Nanobody mutations against a Bacteroidota STAS/SEC14 domain-containing protein

The starting design is a nanobody that lies across a mostly helical face of its target, a STAS/SEC14 domain-containing protein from Bacteroidota. Every structure and binding outcome here is computed, and none is measured.

Target sequence: MKVSHTWIENNIMIEVQGKLDLKVLLEANAFMLTSPKFDLMSYQIFNFLEVESLDISHNEIKVFSMLQKGTMRWNNSVKIAMVAINPQIINGFGFYFSEMRLAGLECELFGNIDEALHWCTG

Starting nanobody: EVQLVESGGGLVQTGGSLRLSCTASGSNSNFVSMGWYRQVPGTQYELVAGIFRARRIGYEDSVKGRFTISRDNAKNTLYLQMNSLKPEDTGMYYCAGVDAETGYYSWGQGTQVTVSS

The predicted pose of the binder on its target:
Amino acid sequence: MKVSHTWIENNIMIEVQGKLDLKVLLEANAFMLTSPKFDLMSYQIFNFLEVESLDISHNEIKVFSMLQKGTMRWNNSVKIAMVAINPQIINGFGFYFSEMRLAGLECELFGNIDEALHWCTG
Amino acid sequence: EVQLVESGGGLVQTGGSLRLSCTASGSNSNFVSMGWYRQVPGTQYELVAGIFRARRIGYEDSVKGRFTISRDNAKNTLYLQMNSLKPEDTGMYYCAGVDAETGYYSWGQGTQVTVSS
Repeated sequence: MKVSHTWIENNIMIEVQGKLDLKVLLEANAFMLTSPKFDLMSYQIFNFLEVESLDISHNEIKVFSMLQKGTMRWNNSVKIAMVAINPQIINGFGFYFSEMRLAGLECELFGNIDEALHWCTG
Repeated sequence: EVQLVESGGGLVQTGGSLRLSCTASGSNSNFVSMGWYRQVPGTQYELVAGIFRARRIGYEDSVKGRFTISRDNAKNTLYLQMNSLKPEDTGMYYCAGVDAETGYYSWGQGTQVTVSS
């Protein structure tokens, strides 16, 4: 499992290879929160194209969704883009997408990075 | 690793008050973000009140003017004073935070608040 965090000005791209679990998601969220760049952030991109397996239970997705909604209280203008093509990854995040949209956050799925960046910056 | 322990929940009548406490056990922690979350039966989780970077305090609209969040750094304790409680405030209340130095999330097991008619 490999995780990278790349700043693009005040915005972030998070890239995951291999197994995606709750720990990876929580660490990415905390990394954003602890940076002063979060106050000026307008988008975040989760690149899951190289995720091979999803090791996150339904209850764990609920916990992550709860904590993410709390995080976005402090900057609710952030666009959230997920990049994935594996149906197991996409379906595993269905609850998360529903929760973020109900909370009034812009959250979208893309099949490639270029479309995600275009949406985030357009 | 920091553990958060909630206390102060219980049964109270409509119009009553409760004070929730969330104590960090372990080393002295400096949280960049701390907050109270709740799950009201049949609904999703929501942030009730939070403190971000010691300066920003935010409340869910439905609790504004009734709930007050505060922090005692000497005791590593986060408080939620809940006044004018309503039956719709019934739920499990959780404390969660992000440690500024480690970047780890911590959250507790929750404390039940039940408001009777």

Residues are numbered sequentially along each chain, not by an antibody scheme. In CDR3, Tyr105 lies against target Leu26, Asn29, Ala30 and Leu67 and hydrogen-bonds to target Asn29 and Thr71, while Val98 meets target Ala30 and Leu33. In CDR2, Phe52 rests against target Leu33 and Trp74, and Arg53 and Arg56 both form salt bridges with target Asp39. The framework contributes too, with Tyr37, Tyr45 and Leu47 covering the stretch from target Met66 to Arg73.

All mutations are in the nanobody. Each mutant is built on and compared with the reference, the best design so far, which is initially the starting design.

1. Gly50Ser/Arg53Trp is predicted to bind far more weakly and is not kept. In the reference, Arg53 hydrogen-bonds to the backbone of target Leu33 and Ser35 and pairs with target Asp39. Tryptophan has neither the charge nor the spread of hydrogen-bond donors for that role. Serine also adds bulk where Gly50 grazes target Trp74. The mutant cannot be placed reliably, so either change may be responsible.

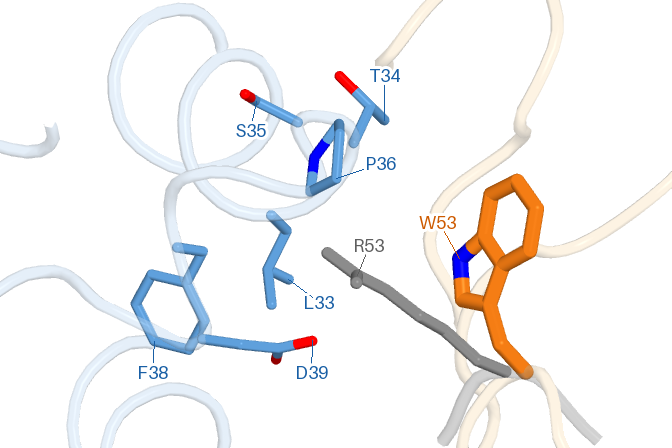
Arg53Trp, laid onto the reference pose near target Leu33, Ser35 and Asp39, with the old side chain gray, the new one orange and target residues blue. Throughout, dashed lines are the polar contacts of just the one model drawn; a bond that most other predictions lack is treated as absent in the text.

2. With Gly58Lys/Val98Thr/Tyr105Leu, predicted affinity falls sharply, and the reference stands. No dependable pose emerges, but the old contacts suggest causes. Leucine lacks the ring and hydroxyl that Tyr105 presents to the target helices, and threonine brings a polar group to the nonpolar target Ala30 and Leu33. Lys58 would put a positive charge near target Arg73.

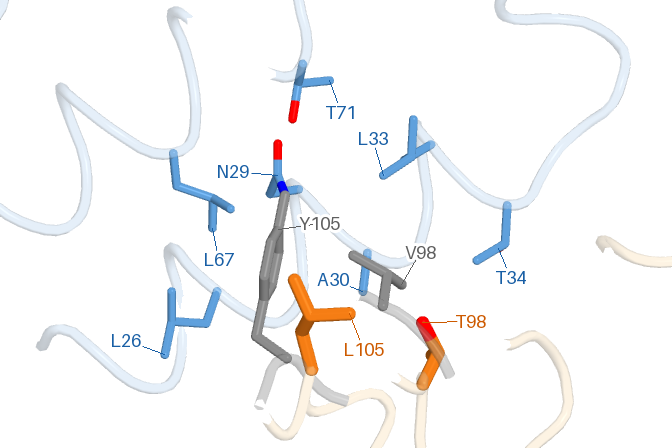
Tyr105Leu and Val98Thr, with target Leu26, Asn29, Ala30, Leu33, Leu67 and Thr71.

3. Phe52Val/Gly103Ala gives a predicted loss and is set aside. Valine is probably too short to span target Leu33 and Trp74 as the Phe52 ring does. Ala103 adds only a methyl group where glycine skims target Ala30 and Thr34. This reading is tentative, since the mutant's position on the target is uncertain.

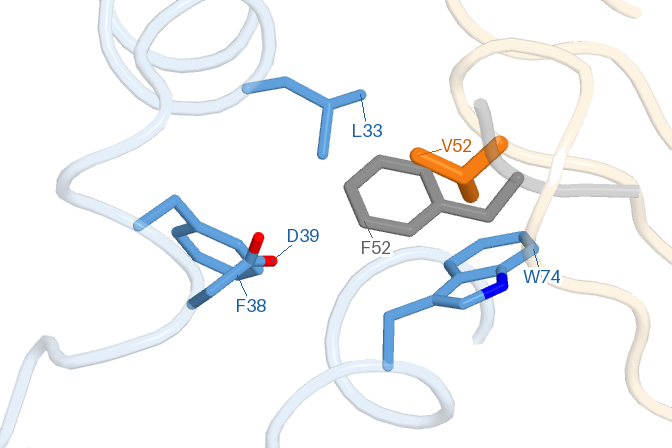
Phe52Val, with target Leu33, Phe38, Asp39 and Trp74.

4. Arg56His/Tyr59Trp/Gly103Tyr brings a large predicted loss and is dropped. Histidine, shorter and mostly neutral, is unlikely to reproduce the salt bridge from Arg56 to target Asp39. The other mutations enlarge residues that only brush the target, Tyr59 at target Arg73 and Gly103 at target Ala30 and Thr34. Without a trustworthy pose, lost charge cannot be told apart from crowding.

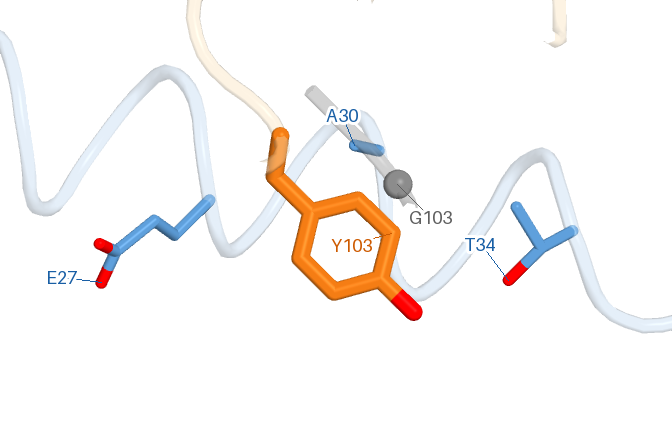
Gly103Tyr, with target Glu27, Ala30 and Thr34.

5. Phe52Tyr/Tyr105Trp is predicted to bind more tightly and becomes the reference. Tyr52 keeps the ring contacts with target Leu33 and Trp74 and adds a hydrogen bond to the Leu33 backbone. Trp105 retains target Leu26, Leu67 and the hydrogen bond to Asn29, and reaches target Leu33 while giving up Ala30 and Thr71. Elsewhere, nanobody Val32 and Arg53 pick up target Thr34, and some framework contacts lapse. Both mutations preserve an aromatic ring while extending its reach, a plausible source of the gain, though neither is tested alone.

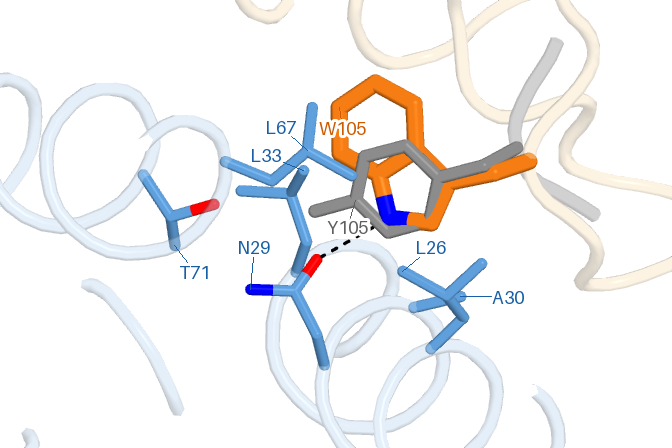
Tyr105Trp, with target Leu26, Asn29, Ala30, Leu33, Leu67 and Thr71.

6. Predicted affinity falls steeply for Tyr52Ser/Gly103Ser, which is not carried forward. Ser52 still touches target Trp74 but loses both the packing and the hydrogen bond with target Leu33. Neighboring Arg53 also lets go of the backbone of target Leu33 and Ser35. Ser103 gains a hydrogen bond to target Thr34, apparently too little to offset the loosened CDR2.

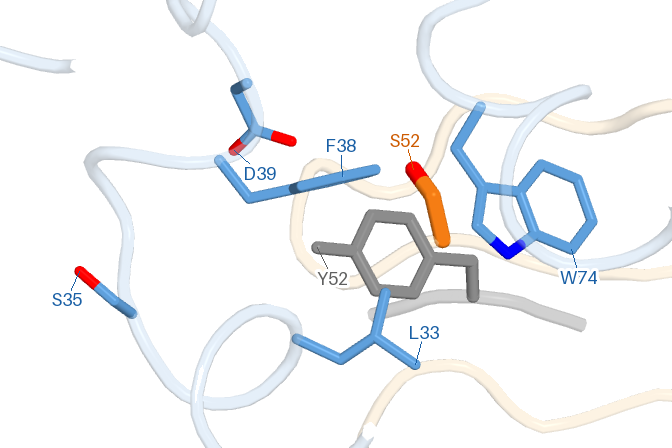
Tyr52Ser, with target Leu33, Ser35, Phe38, Asp39 and Trp74.

7. Arg56Ser/Gly58Tyr/Tyr104Ser leaves predicted affinity about the same, so the reference is unchanged. Ser56 stays against target Trp74 but loses the hydrogen bond to its backbone and the salt bridge to target Asp39. Tyr58 now lies against target Arg73 and Trp74, and Tyr52 switches its hydrogen bond from target Leu33 to Asp39. Ser104 gives up contact with target Glu27. Gains and losses may cancel, and the result shows that Arg56 is replaceable in at least this combination.

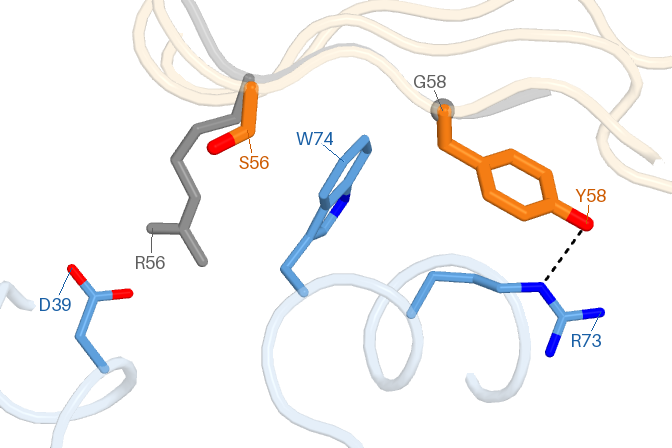
Arg56Ser and Gly58Tyr, with target Asp39, Arg73 and Trp74.

8. Ser33Ala/Gly50Ser/Tyr52Ile is predicted to bind much more weakly and is discarded. Isoleucine is hydrophobic but lacks the flat ring and hydroxyl with which Tyr52 engages target Leu33 and Trp74. Nanobody Ser33, which also touches target Leu33, loses its hydroxyl, and Ser50 may crowd target Trp74. No convincing complex is modelled to distinguish these effects.

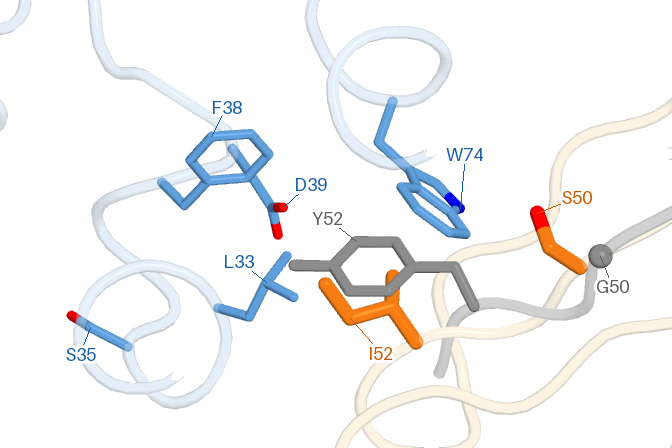
Tyr52Ile and Gly50Ser, with target Leu33, Ser35, Phe38, Asp39 and Trp74.

9. A large predicted loss follows Arg53Val/Arg56His, and the reference holds. Valine's side chain cannot make the hydrogen bonds that Arg53 donates to the backbone of target Leu33, Thr34 and Ser35. His56 probably forfeits the salt bridge to target Asp39 as well. The pose is unresolved, but removing both arginines plausibly strips this edge of the interface of its polar anchoring.

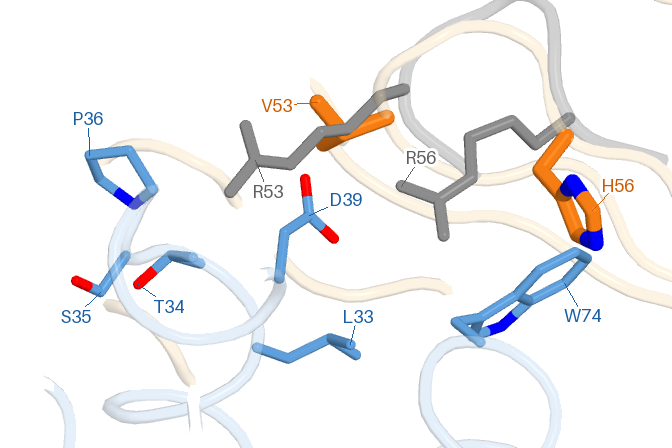
Arg53Val and Arg56His, laid onto the reference pose near target Leu33, Thr34, Ser35, Asp39 and Trp74.

10. For Arg56Phe/Trp105Gln, predicted affinity falls a long way, and neither mutation is kept. Glutamine could still hydrogen-bond to target Asn29, but it offers little to replace the indole against target Leu26, Leu33 and Leu67. Phe56 cannot pair with target Asp39. The mutant has no reliable pose, though mutant 7's tolerance of losing Arg56 makes Trp105Gln the likelier cause.

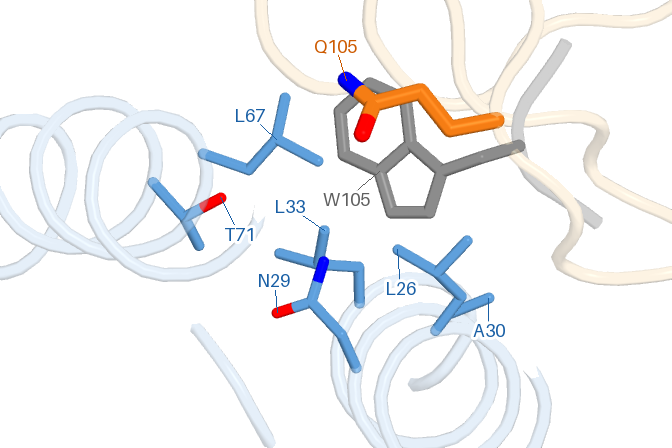
Trp105Gln, with target Leu26, Asn29, Ala30, Leu33, Leu67 and Thr71.

11. Ile57Leu/Tyr59Asp/Gly103Met makes no clear difference to predicted affinity and is not adopted. Met103 reaches target Phe31 and Thr34, and Leu57 settles against target Arg73 and Trp74. Against that, Asp59 loses the backbone hydrogen bond to target Arg73 and finds no lasting partner, despite the complementary charge. Arg56 also loses its salt bridge and its packing with target Trp74. The new contacts seem only to balance those lost.

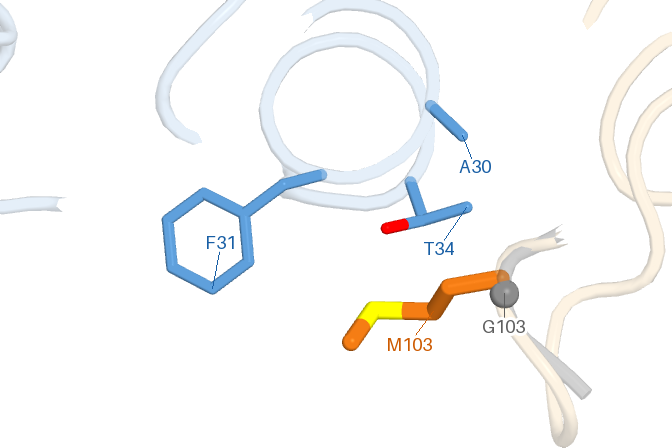
Gly103Met, with target Ala30, Phe31 and Thr34.

12. Tyr52Leu/Arg56Lys is predicted to bind far more weakly, leaving the reference in place. Leu52 still meets target Leu33 and Trp74, and Lys56 keeps the salt bridge to target Asp39. However, both positions lose their hydrogen bonds to the target backbone, as does Arg53 at target Thr34, and Trp105 loses its bond to target Asn29. New salt bridges form elsewhere, so the contacts only partly explain a loss this large. Matching hydrophobicity and charge appears insufficient here.

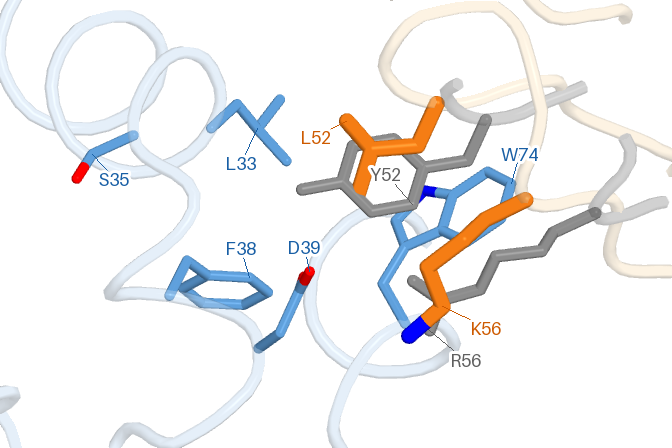
Tyr52Leu and Arg56Lys, with target Leu33, Ser35, Phe38, Asp39 and Trp74.

13. Predicted affinity rises with Ala100Arg/Gly103Val/Tyr104Ser, which becomes the reference. Val103 sits against target Ala30 and Phe31, where glycine made only glancing contact. Arg100 just reaches target Thr34, and Ser104 leaves target Glu27. Nanobody Val32 gains target Leu33, and Tyr52 moves its hydrogen bond from the Leu33 backbone to target Asp39. A compact hydrophobic side chain on the helix surface is the most direct explanation, but the contribution of Val103 is not isolated.

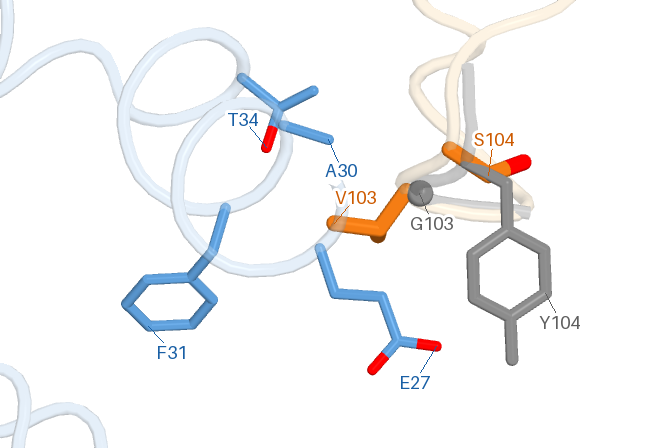
Gly103Val and Tyr104Ser, with target Glu27, Ala30, Phe31 and Thr34.

14. Gly50Tyr/Arg56Ile/Arg100Tyr yields a predicted loss and is not retained. The new tyrosines both find partners, Tyr50 at target Trp74 and Tyr100 at target Thr34. Ile56, however, loses the packing and backbone hydrogen bond that Arg56 makes with target Trp74. Tyr52 and Val98 also come away from target Leu33, suggesting that the added bulk displaces more useful contacts.

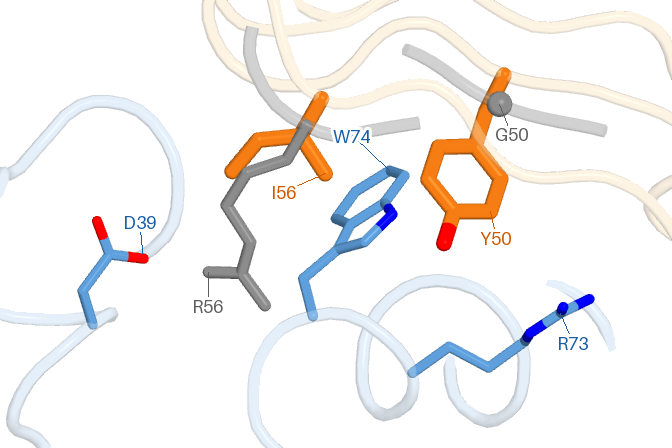
Arg56Ile and Gly50Tyr, with target Asp39, Arg73 and Trp74.

15. Arg56Ile/Ile57Ser/Gly58Glu is predicted to bind more weakly, and the reference stays. Ile56 only grazes target Trp74 and makes no hydrogen bond to it, while Ser57 remains as peripheral as isoleucine was. Glu58 is near target Arg73 but forms no salt bridge. Unlike in mutant 7, nothing appears to compensate for the missing Arg56.

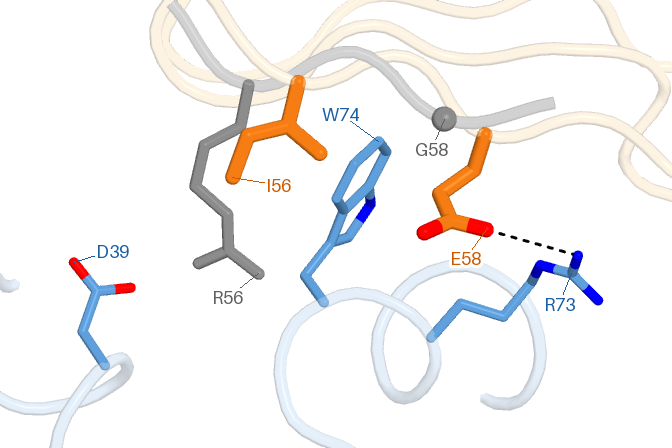
Arg56Ile and Gly58Glu, with target Asp39, Arg73 and Trp74.

16. With Arg100Tyr/Val103Phe, predicted affinity falls, so both mutations are left behind. Phe103 gives up the contacts of valine with target Ala30 and Phe31 and joins Tyr100 against target Thr34. Framework Trp107 shifts from target Met66 and Leu67 to Leu26. The phenyl ring may be too bulky for the spot valine occupies, although Arg100Tyr, shared with mutant 14, could also contribute.

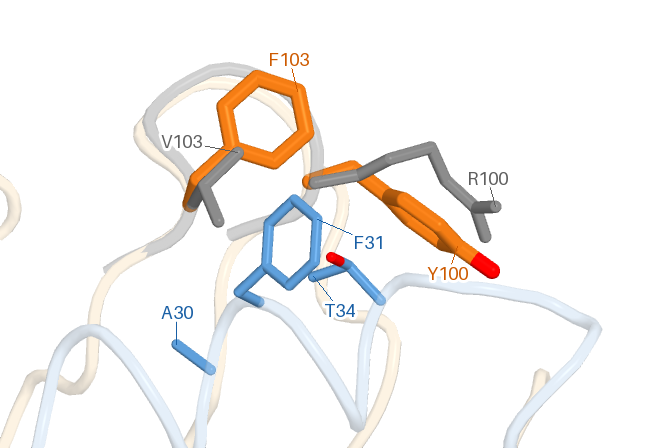
Val103Phe and Arg100Tyr, with target Ala30, Phe31 and Thr34.

17. Tyr52Ile/Tyr59Lys produces a large predicted loss and is not kept. Ile52 holds on to target Trp74 but loses target Leu33 and the hydrogen bond to Asp39. Nanobody Val32 and Arg56 lose contact with target Leu33 and Trp74, respectively. Lys59 preserves the backbone hydrogen bond to target Arg73, which points to position 52 as the main cause, though a like charge near Arg73 may not help.

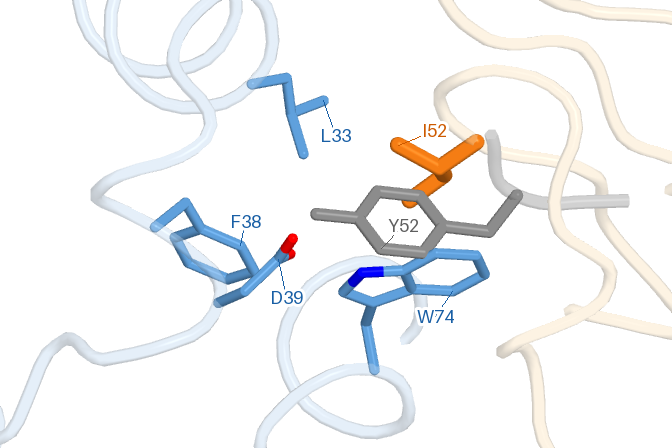
Tyr52Ile, with target Leu33, Phe38, Asp39 and Trp74.

The best design is mutant 13, which differs from the start by Phe52Tyr/Ala100Arg/Gly103Val/Tyr104Ser/Tyr105Trp. It is predicted to bind far more tightly than the starting design, and its modelled interface carries moderate confidence.

Final nanobody: EVQLVESGGGLVQTGGSLRLSCTASGSNSNFVSMGWYRQVPGTQYELVAGIYRARRIGYEDSVKGRFTISRDNAKNTLYLQMNSLKPEDTGMYYCAGVDRETVSWSWGQGTQVTVSS

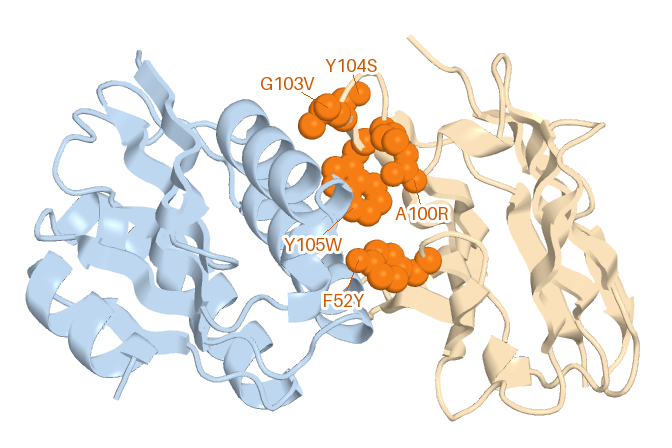
The final complex, with the target pale blue, the nanobody pale orange and side chains that differ from the start as orange spheres.

The predictions favor aromatic side chains at nanobody positions 52 and 105. Tyr52 spans target Leu33 and Trp74 and hydrogen-bonds to Asp39, while Trp105 covers target Leu26 and Leu67 and hydrogen-bonds to Asn29. Every mutant with a nonaromatic residue at either position is a predicted loss. Compact hydrophobic side chains suit the helix around target Ala30, where Val98 and Val103 sit, and framework Tyr37, Tyr45 and Trp107 cover target Met66.

At the polar edge, the predictions favor Arg53, which engages the backbone of target Leu33 and Ser35 and pairs with Asp39. Arg56 is worth keeping against target Trp74, since its replacement breaks even only as serine alongside Gly58Tyr/Tyr104Ser. They disfavor mutants that enlarge Gly50 or put rings at positions 100 and 103, and new charges at 58 and 59, near target Arg73, bring no predicted gain. Because every mutant combines mutations, these preferences are inferences, best supported where the same pattern recurs, as at position 52.